Engineer: A phenylalanine sits in a loop at the very end of the target chain, on the edge of a mostly helical site. The target is a PSD13 N-terminal domain-containing protein from Tetracentron sinense, possibly just one domain of it, and the binder is a 72-residue minibinder.

Target: MQIAVFKLEKGDQHECKKLLEDGKTSLDSMTDIDPSVYASYQWFSSQYHKSRQEFAEFYKSALLYLAYMSVESLSDTFKLDLAFDLSLSALLVDNIYNF

Starting binder: MSKKKKELEKIAEKLLELAEELAKIIAKAISSGSSSSLSSSLGPDEIGIGLPAIFILIKQAKIIEKIADKMN

This is the structural model for those sequences.
Amino acid sequence: MQIAVFKLEKGDQHECKKLLEDGKTSLDSMTDIDPSVYASYQWFSSQYHKSRQEFAEFYKSALLYLAYMSVESLSDTFKLDLAFDLSLSALLVDNIYNF
Amino acid sequence: MSKKKKELEKIAEKLLELAEELAKIIAKAISSGSSSSLSSSLGPDEIGIGLPAIFILIKQAKIIEKIADKMN
């Protein structure tokens, strides 16, 4: 997942999309996923979608990340950035609550 | 309880927790009198947006809770 985030920063969108798809397939085949592995996947997914301005997909992935993370373990800067991004996504996207 | 329902309930809980943490961060920045703050991200514009963001996060959590309540 860390390598995938690095490639996203270099703008290699096609390879990142494939990594995202392969990761989803792997996770869907598992029954008892380590929460930290799932959270890492969802964070990568959220950053991929954010870079593509796909705010609905970003929102869903970021919320799944939060579901498996300790909010207290996050830095204040990270909390602020995430809170702003989530709030902005909710304002920008109609029908964002289609879970 | 379904796995998706539990997941949505957890999401709503985390959104409320994040809203509470955001409120604490903003309150400390205001009460300290040091508007230059722990990070440069808490200027007047960030504080002005931060208060509505707390409200929006709480609203999001309530909507998601309602969705989860409809699931079995």

How do they meet?

Analyst: Binder helix 1 runs past the target's Leu63, Ala67, Val71 and Lys79. Helix 2 covers the target's Phe84, Tyr59 and Tyr97, and both helices reach that terminal Phe99. All structures and changes in binding here are computed, not measured.

Engineer: What do the binder mutations S39A, G48R and I67K do?

Analyst: Predicted affinity is essentially unchanged, so the starting design remains the current lead. Position 39 in the loop and position 48 in helix 2 have no lasting target contact either way. Binder Ile67 rests against the target's Tyr97, whereas lysine hydrogen-bonds to its backbone, perhaps an even trade.

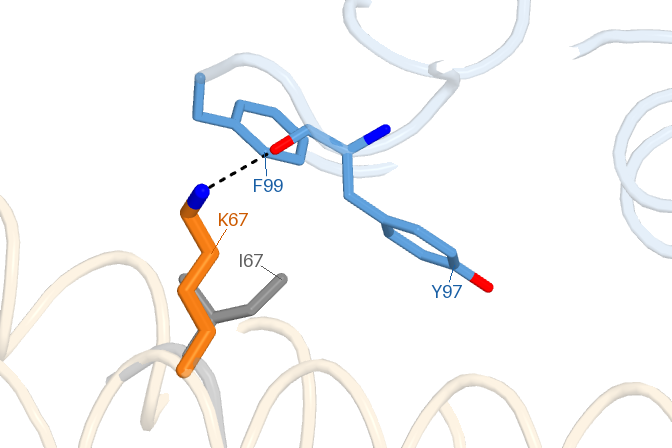
I67K beside target Tyr97 and Phe99, with the old side chain gray, the new one orange and target residues blue. Here and below, any dashes link polar atoms that lie close in one sampled model; the description keeps to bonds found in a majority of the models.

Engineer: What about K10R, L22V and Q60E?

Analyst: The modelled interaction gets stronger, and this design becomes the current lead. In helix 1, Arg10 keeps lysine's contact with the target's Ala67 and adds a hydrogen bond to its backbone, while Val22 still meets target Leu80. In helix 2, Glu60 hydrogen-bonds to target Tyr59 just as glutamine does. Arginine's extra bond may help, but no mutation can be credited alone.

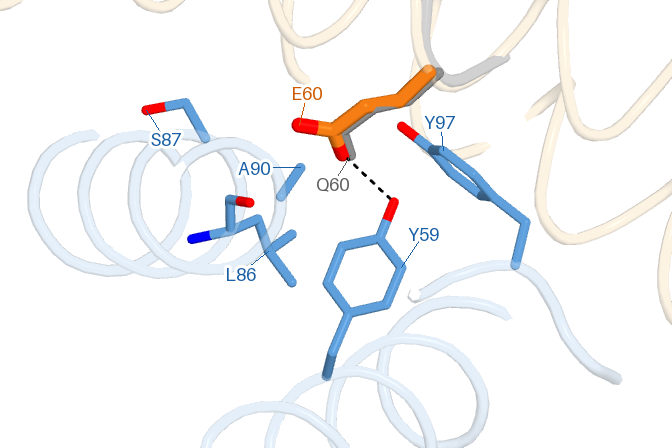
Q60E among target Tyr59, Leu86, Ser87, Ala90 and Tyr97.

Engineer: And K59R, in helix 2?

Analyst: The predicted effect is neutral, and the mutation is not kept. Lysine has no steady partner, and arginine only grazes the target's Tyr97. Exchanging positive side chains at the rim seems to matter little.

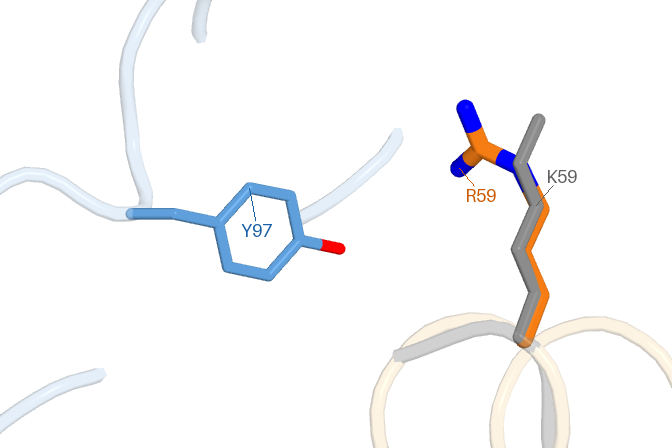
K59R near target Tyr97.

Engineer: How does A53P with I67T fare?

Analyst: The modelled interface deteriorates sharply, so both are dropped. Proline brushes the target's Ala83 and Ser87 as alanine does, but it lacks a backbone amide hydrogen and may distort helix 2. Thr67 gives up isoleucine's contacts with target Tyr97 and Phe99, and binder Ile64 loses them too. Either mutation could be responsible.

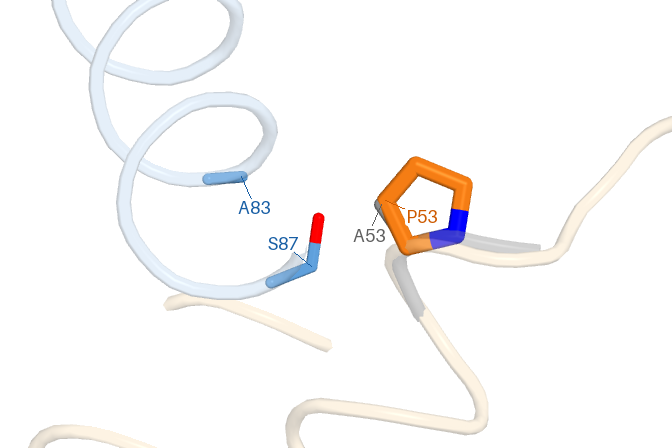
A53P facing target Ala83 and Ser87.

Engineer: What happens with L38V, in the binder's loop?

Analyst: Predicted binding stays about the same, and the current lead stands. Leucine only skims the target's Thr77, and the shorter valine makes no steady contact. Binder Arg10 also loses its backbone hydrogen bond, which suggests that bond is not decisive.

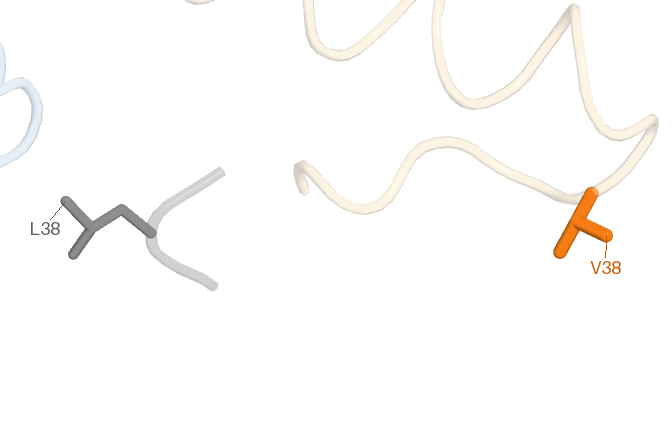
L38V with the old binder overlaid on the new pose, and no target residue near enough to be drawn.

Engineer: What of E17V, L57V and E60I?

Analyst: Predicted affinity decreases, and none is retained. Val17 still touches the target's Val71. Val57 keeps target Ala83 but, unlike leucine, does not reach Leu86. Ile60 cannot hydrogen-bond to target Tyr59 and also loses Tyr97. Shorter reach at 57 and a missing polar group at 60 are both plausible causes.

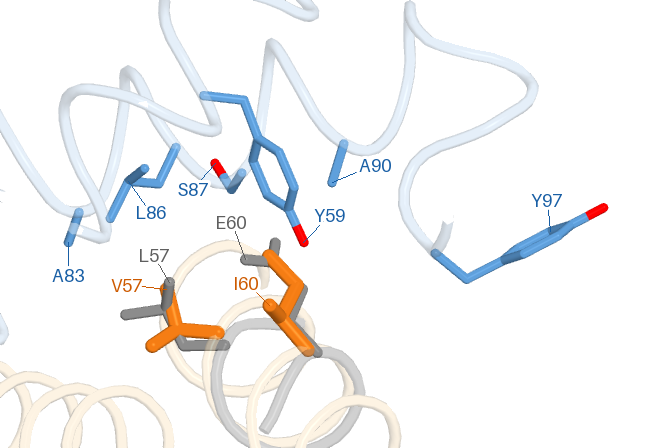
E60I and L57V with target Tyr59, Ala83, Leu86, Ser87, Ala90 and Tyr97.

Engineer: How about L15I and E21I, both in helix 1?

Analyst: Predicted binding is much weaker, so the current lead holds. Ile15 meets the target's Leu63 as leucine does. Ile21 lies against target Val71 and Lys79, but glutamate's salt bridge to Lys79 is gone, and binder Ile25 loses Lys79 and Leu80. That bridge may be worth more than relief from the target's nearby, like-charged Glu72. Beta-branched side chains also suit a helix less well, so L15I may contribute.

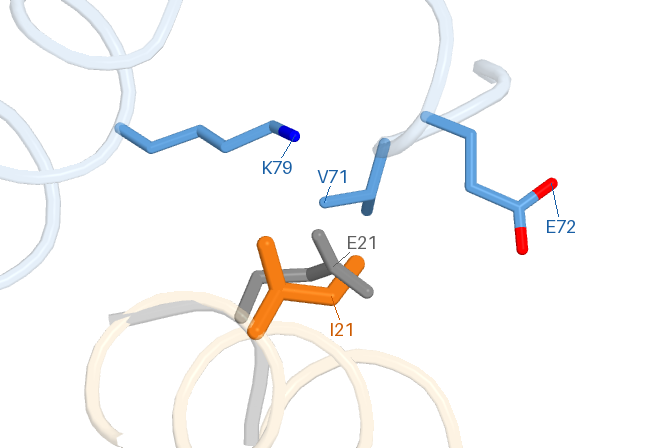
E21I beside target Val71, Glu72 and Lys79.

Engineer: What comes of L8M with I63L?

Analyst: The predicted effect is negative, and neither is carried forward. In helix 1, Leu8 leans on the target's Phe99, while methionine does not, and binder Lys4 loses that ring too. In helix 2, Leu63 still touches target Tyr97, but neighbouring Ile64 no longer does. These aromatics may need a particular shape as well as a hydrophobic partner.

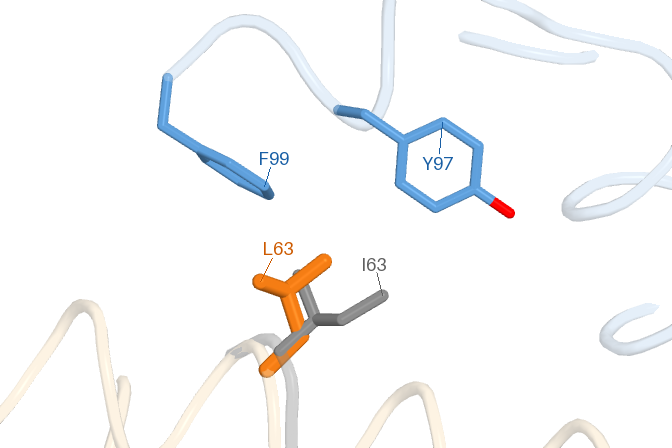
I63L near target Tyr97 and Phe99.

Engineer: And E7M, R10W and L18V?

Analyst: The modelled interaction gets far weaker, and the design is set aside. No reliable pose emerges, so only the old helix 1 contacts can be described. Glu7 touches the target's Leu64, Arg10 bonds to the Ala67 backbone, and Leu18 nestles among target Val71, Lys79, Leu82 and Ala83. Valine might underfill that pocket, or bulky tryptophan might fit poorly at 10.

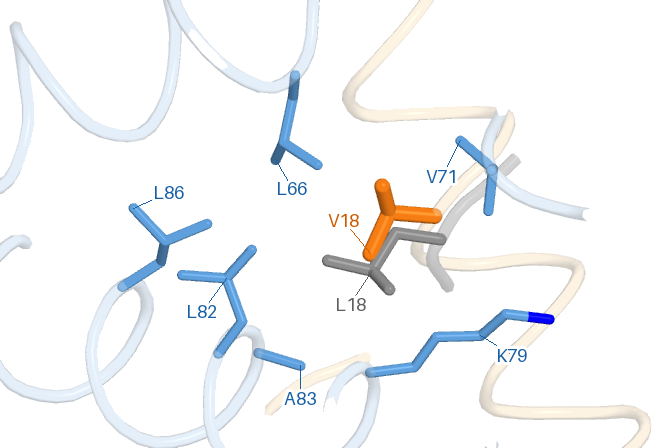
L18V with target Leu66, Val71, Lys79, Leu82, Ala83 and Leu86.

Engineer: What do E9L and E46R do?

Analyst: Predicted affinity increases, making this design the current lead. Position 9 in helix 1 stays clear of the target. In helix 2, Glu46 has no steady contact in the previous lead, whereas arginine lies along the target's Leu80 and forms a salt bridge with Asp81. Its long chain and positive tip suit those neighbours, though leucine at 9 could also help by favouring a helix.

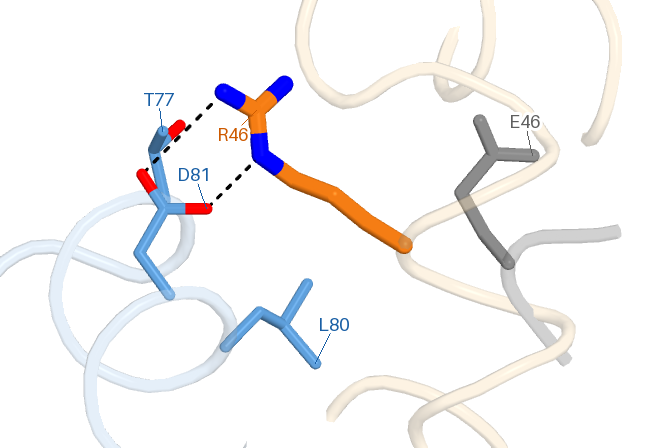
E46R beside target Thr77, Leu80 and Asp81.

Engineer: What about L18A with L42F?

Analyst: Predicted binding is far weaker, and both are discarded. The binder has no dependable placement. Alanine would leave much of Leu18's pocket empty, and phenylalanine might crowd the target's Thr77 and Leu80, which the loop's Leu42 touches. Both designs that shrink Leu18 lose a clear pose, which points to that residue without isolating it.

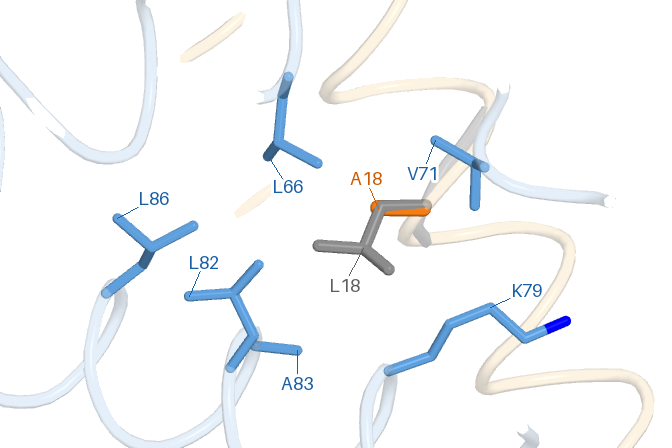
L18A with target Leu66, Val71, Lys79, Leu82, Ala83 and Leu86.

Engineer: How do R10V, R46T and E60F fare?

Analyst: The predicted effect is strongly negative, leaving the current lead in place. Val10 touches the target's Ala67 without the hydrogen bond, and Thr46 loses target Leu80 and Asp81. Phe60 reaches target Leu63, Ile96 and Phe99 but gives up Tyr97 and the bond to Tyr59. The added hydrophobic contact apparently does not make up for what is lost.

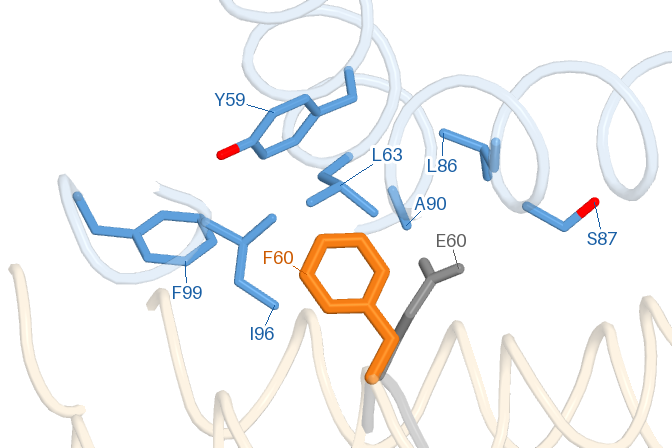
E60F among target Tyr59, Leu63, Leu86, Ser87, Ala90, Ile96 and Phe99.

Engineer: And I49S with E60Q?

Analyst: Predicted affinity holds level, and neither is adopted. In helix 2, the smaller Ser49 still touches the target's Phe84. Gln60 keeps glutamate's packing but hydrogen-bonds to the backbone of target Leu86 instead of to Tyr59. Position 60 may therefore need polarity more than charge.

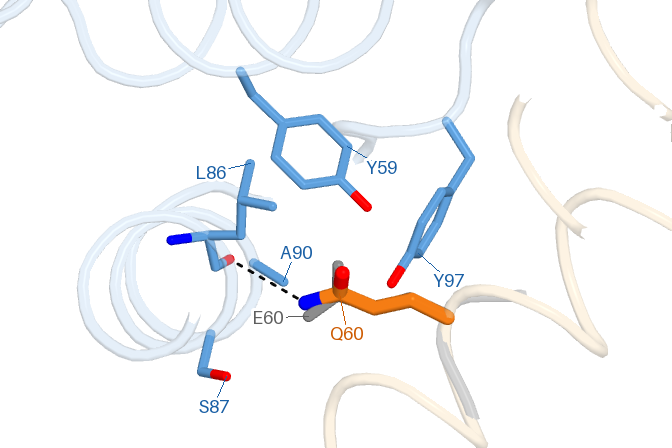
E60Q with target Tyr59, Leu86, Ser87, Ala90 and Tyr97.

Engineer: What does G50L do, in helix 2?

Analyst: The modelled interface improves, and this design takes over as the current lead. Glycine offers the target no side chain, while leucine settles against its Leu80. As the only mutation, it earns the credit. It probably covers hydrophobic surface, and replacing flexible glycine may also steady the helix.

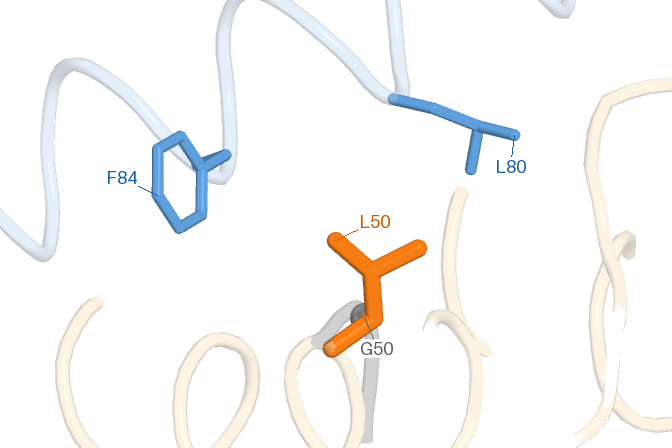
G50L next to target Leu80 and Phe84.

Engineer: What about E7L, A27Q and S37P?

Analyst: There is no appreciable change in predicted binding, so they are not kept. Leu7 touches the target's Leu64 as glutamate does, suggesting that the charge is dispensable. Position 27 in helix 1 and position 37 in the loop stay off the target.

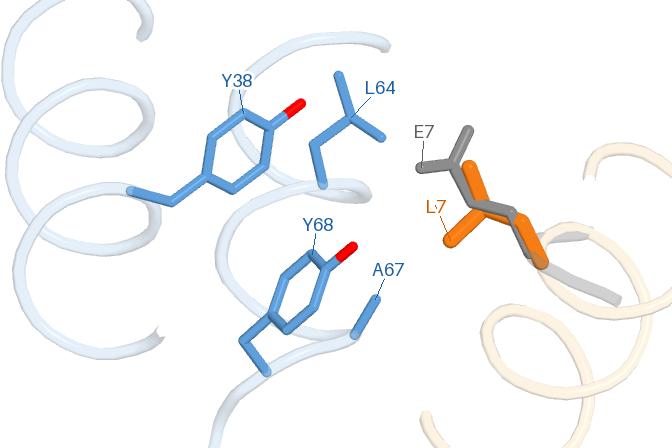
E7L near target Tyr38, Leu64, Ala67 and Tyr68.

Engineer: And L50M?

Analyst: The modelled interaction is about as strong as before, and leucine stays. Methionine covers the target's Leu80 too, so either sizeable hydrophobic side chain seems to serve.

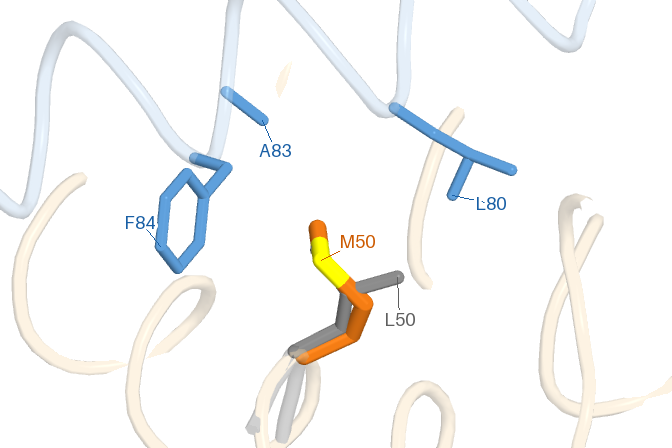
L50M with target Leu80, Ala83 and Phe84.

Engineer: What happens with L42V and R46E?

Analyst: The predicted effect is negligible, and the current lead is unchanged. Val42 only grazes the target's Leu80, and Glu46 loses the salt bridge to target Asp81. The contacts do not explain why this costs so little. The bridge appears optional, at least with binder Leu50 present.

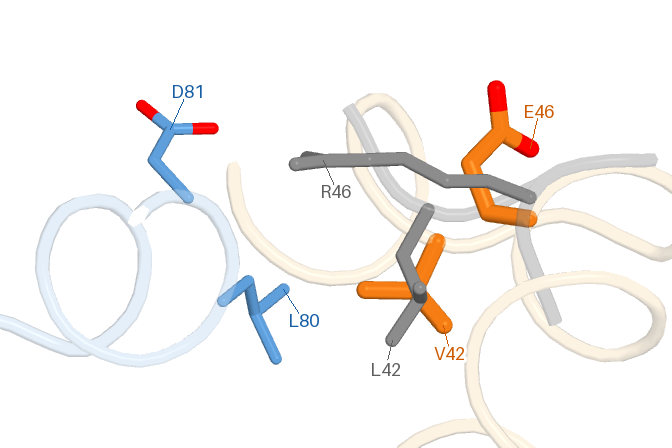
R46E and L42V near target Leu80 and Asp81.

Engineer: Which design is best overall?

Analyst: The one carrying E9L, K10R, L22V, E46R, G50L and Q60E. Its predicted binding is far stronger than the starting design's, and its interface is modelled with confidence.

Final binder: MSKKKKELLRIAEKLLELAEEVAKIIAKAISSGSSSSLSSSLGPDRIGILLPAIFILIKEAKIIEKIADKMN

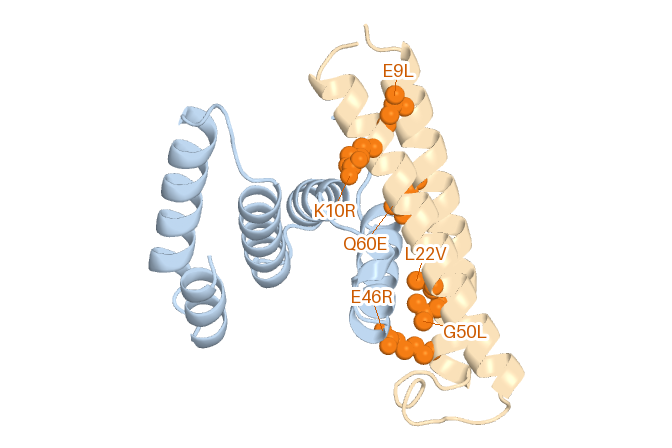
The whole final complex, with the target pale blue, the binder pale orange and side chains that differ from the start as orange spheres.

Engineer: So what does this target want from a binder?

Analyst: The predictions favor hydrophobic cover along both helices, with a few well-placed polar groups. The clearest evidence is for leucine or methionine at binder position 50, against the target's Leu80. Results from combined mutations support keeping binder Leu18 in the pocket by target Leu82 and Ala83, Leu57 reaching target Leu86, and Leu8, Ile63 and Ile64 around target Tyr97 and Phe99.

Among polar residues, the predictions favor binder Glu21 opposite the target's Lys79, and glutamate or glutamine at 60 near target Tyr59. Binder Arg10 and Arg46 suit the target's Ala67 backbone and Asp81, although each bond can be lost with little predicted cost.

Designs fare worse when they shrink Leu18, make position 21 or 60 hydrophobic, or put proline at 53 in helix 2. Each of those comes with other mutations, so they are risks to avoid rather than proven causes.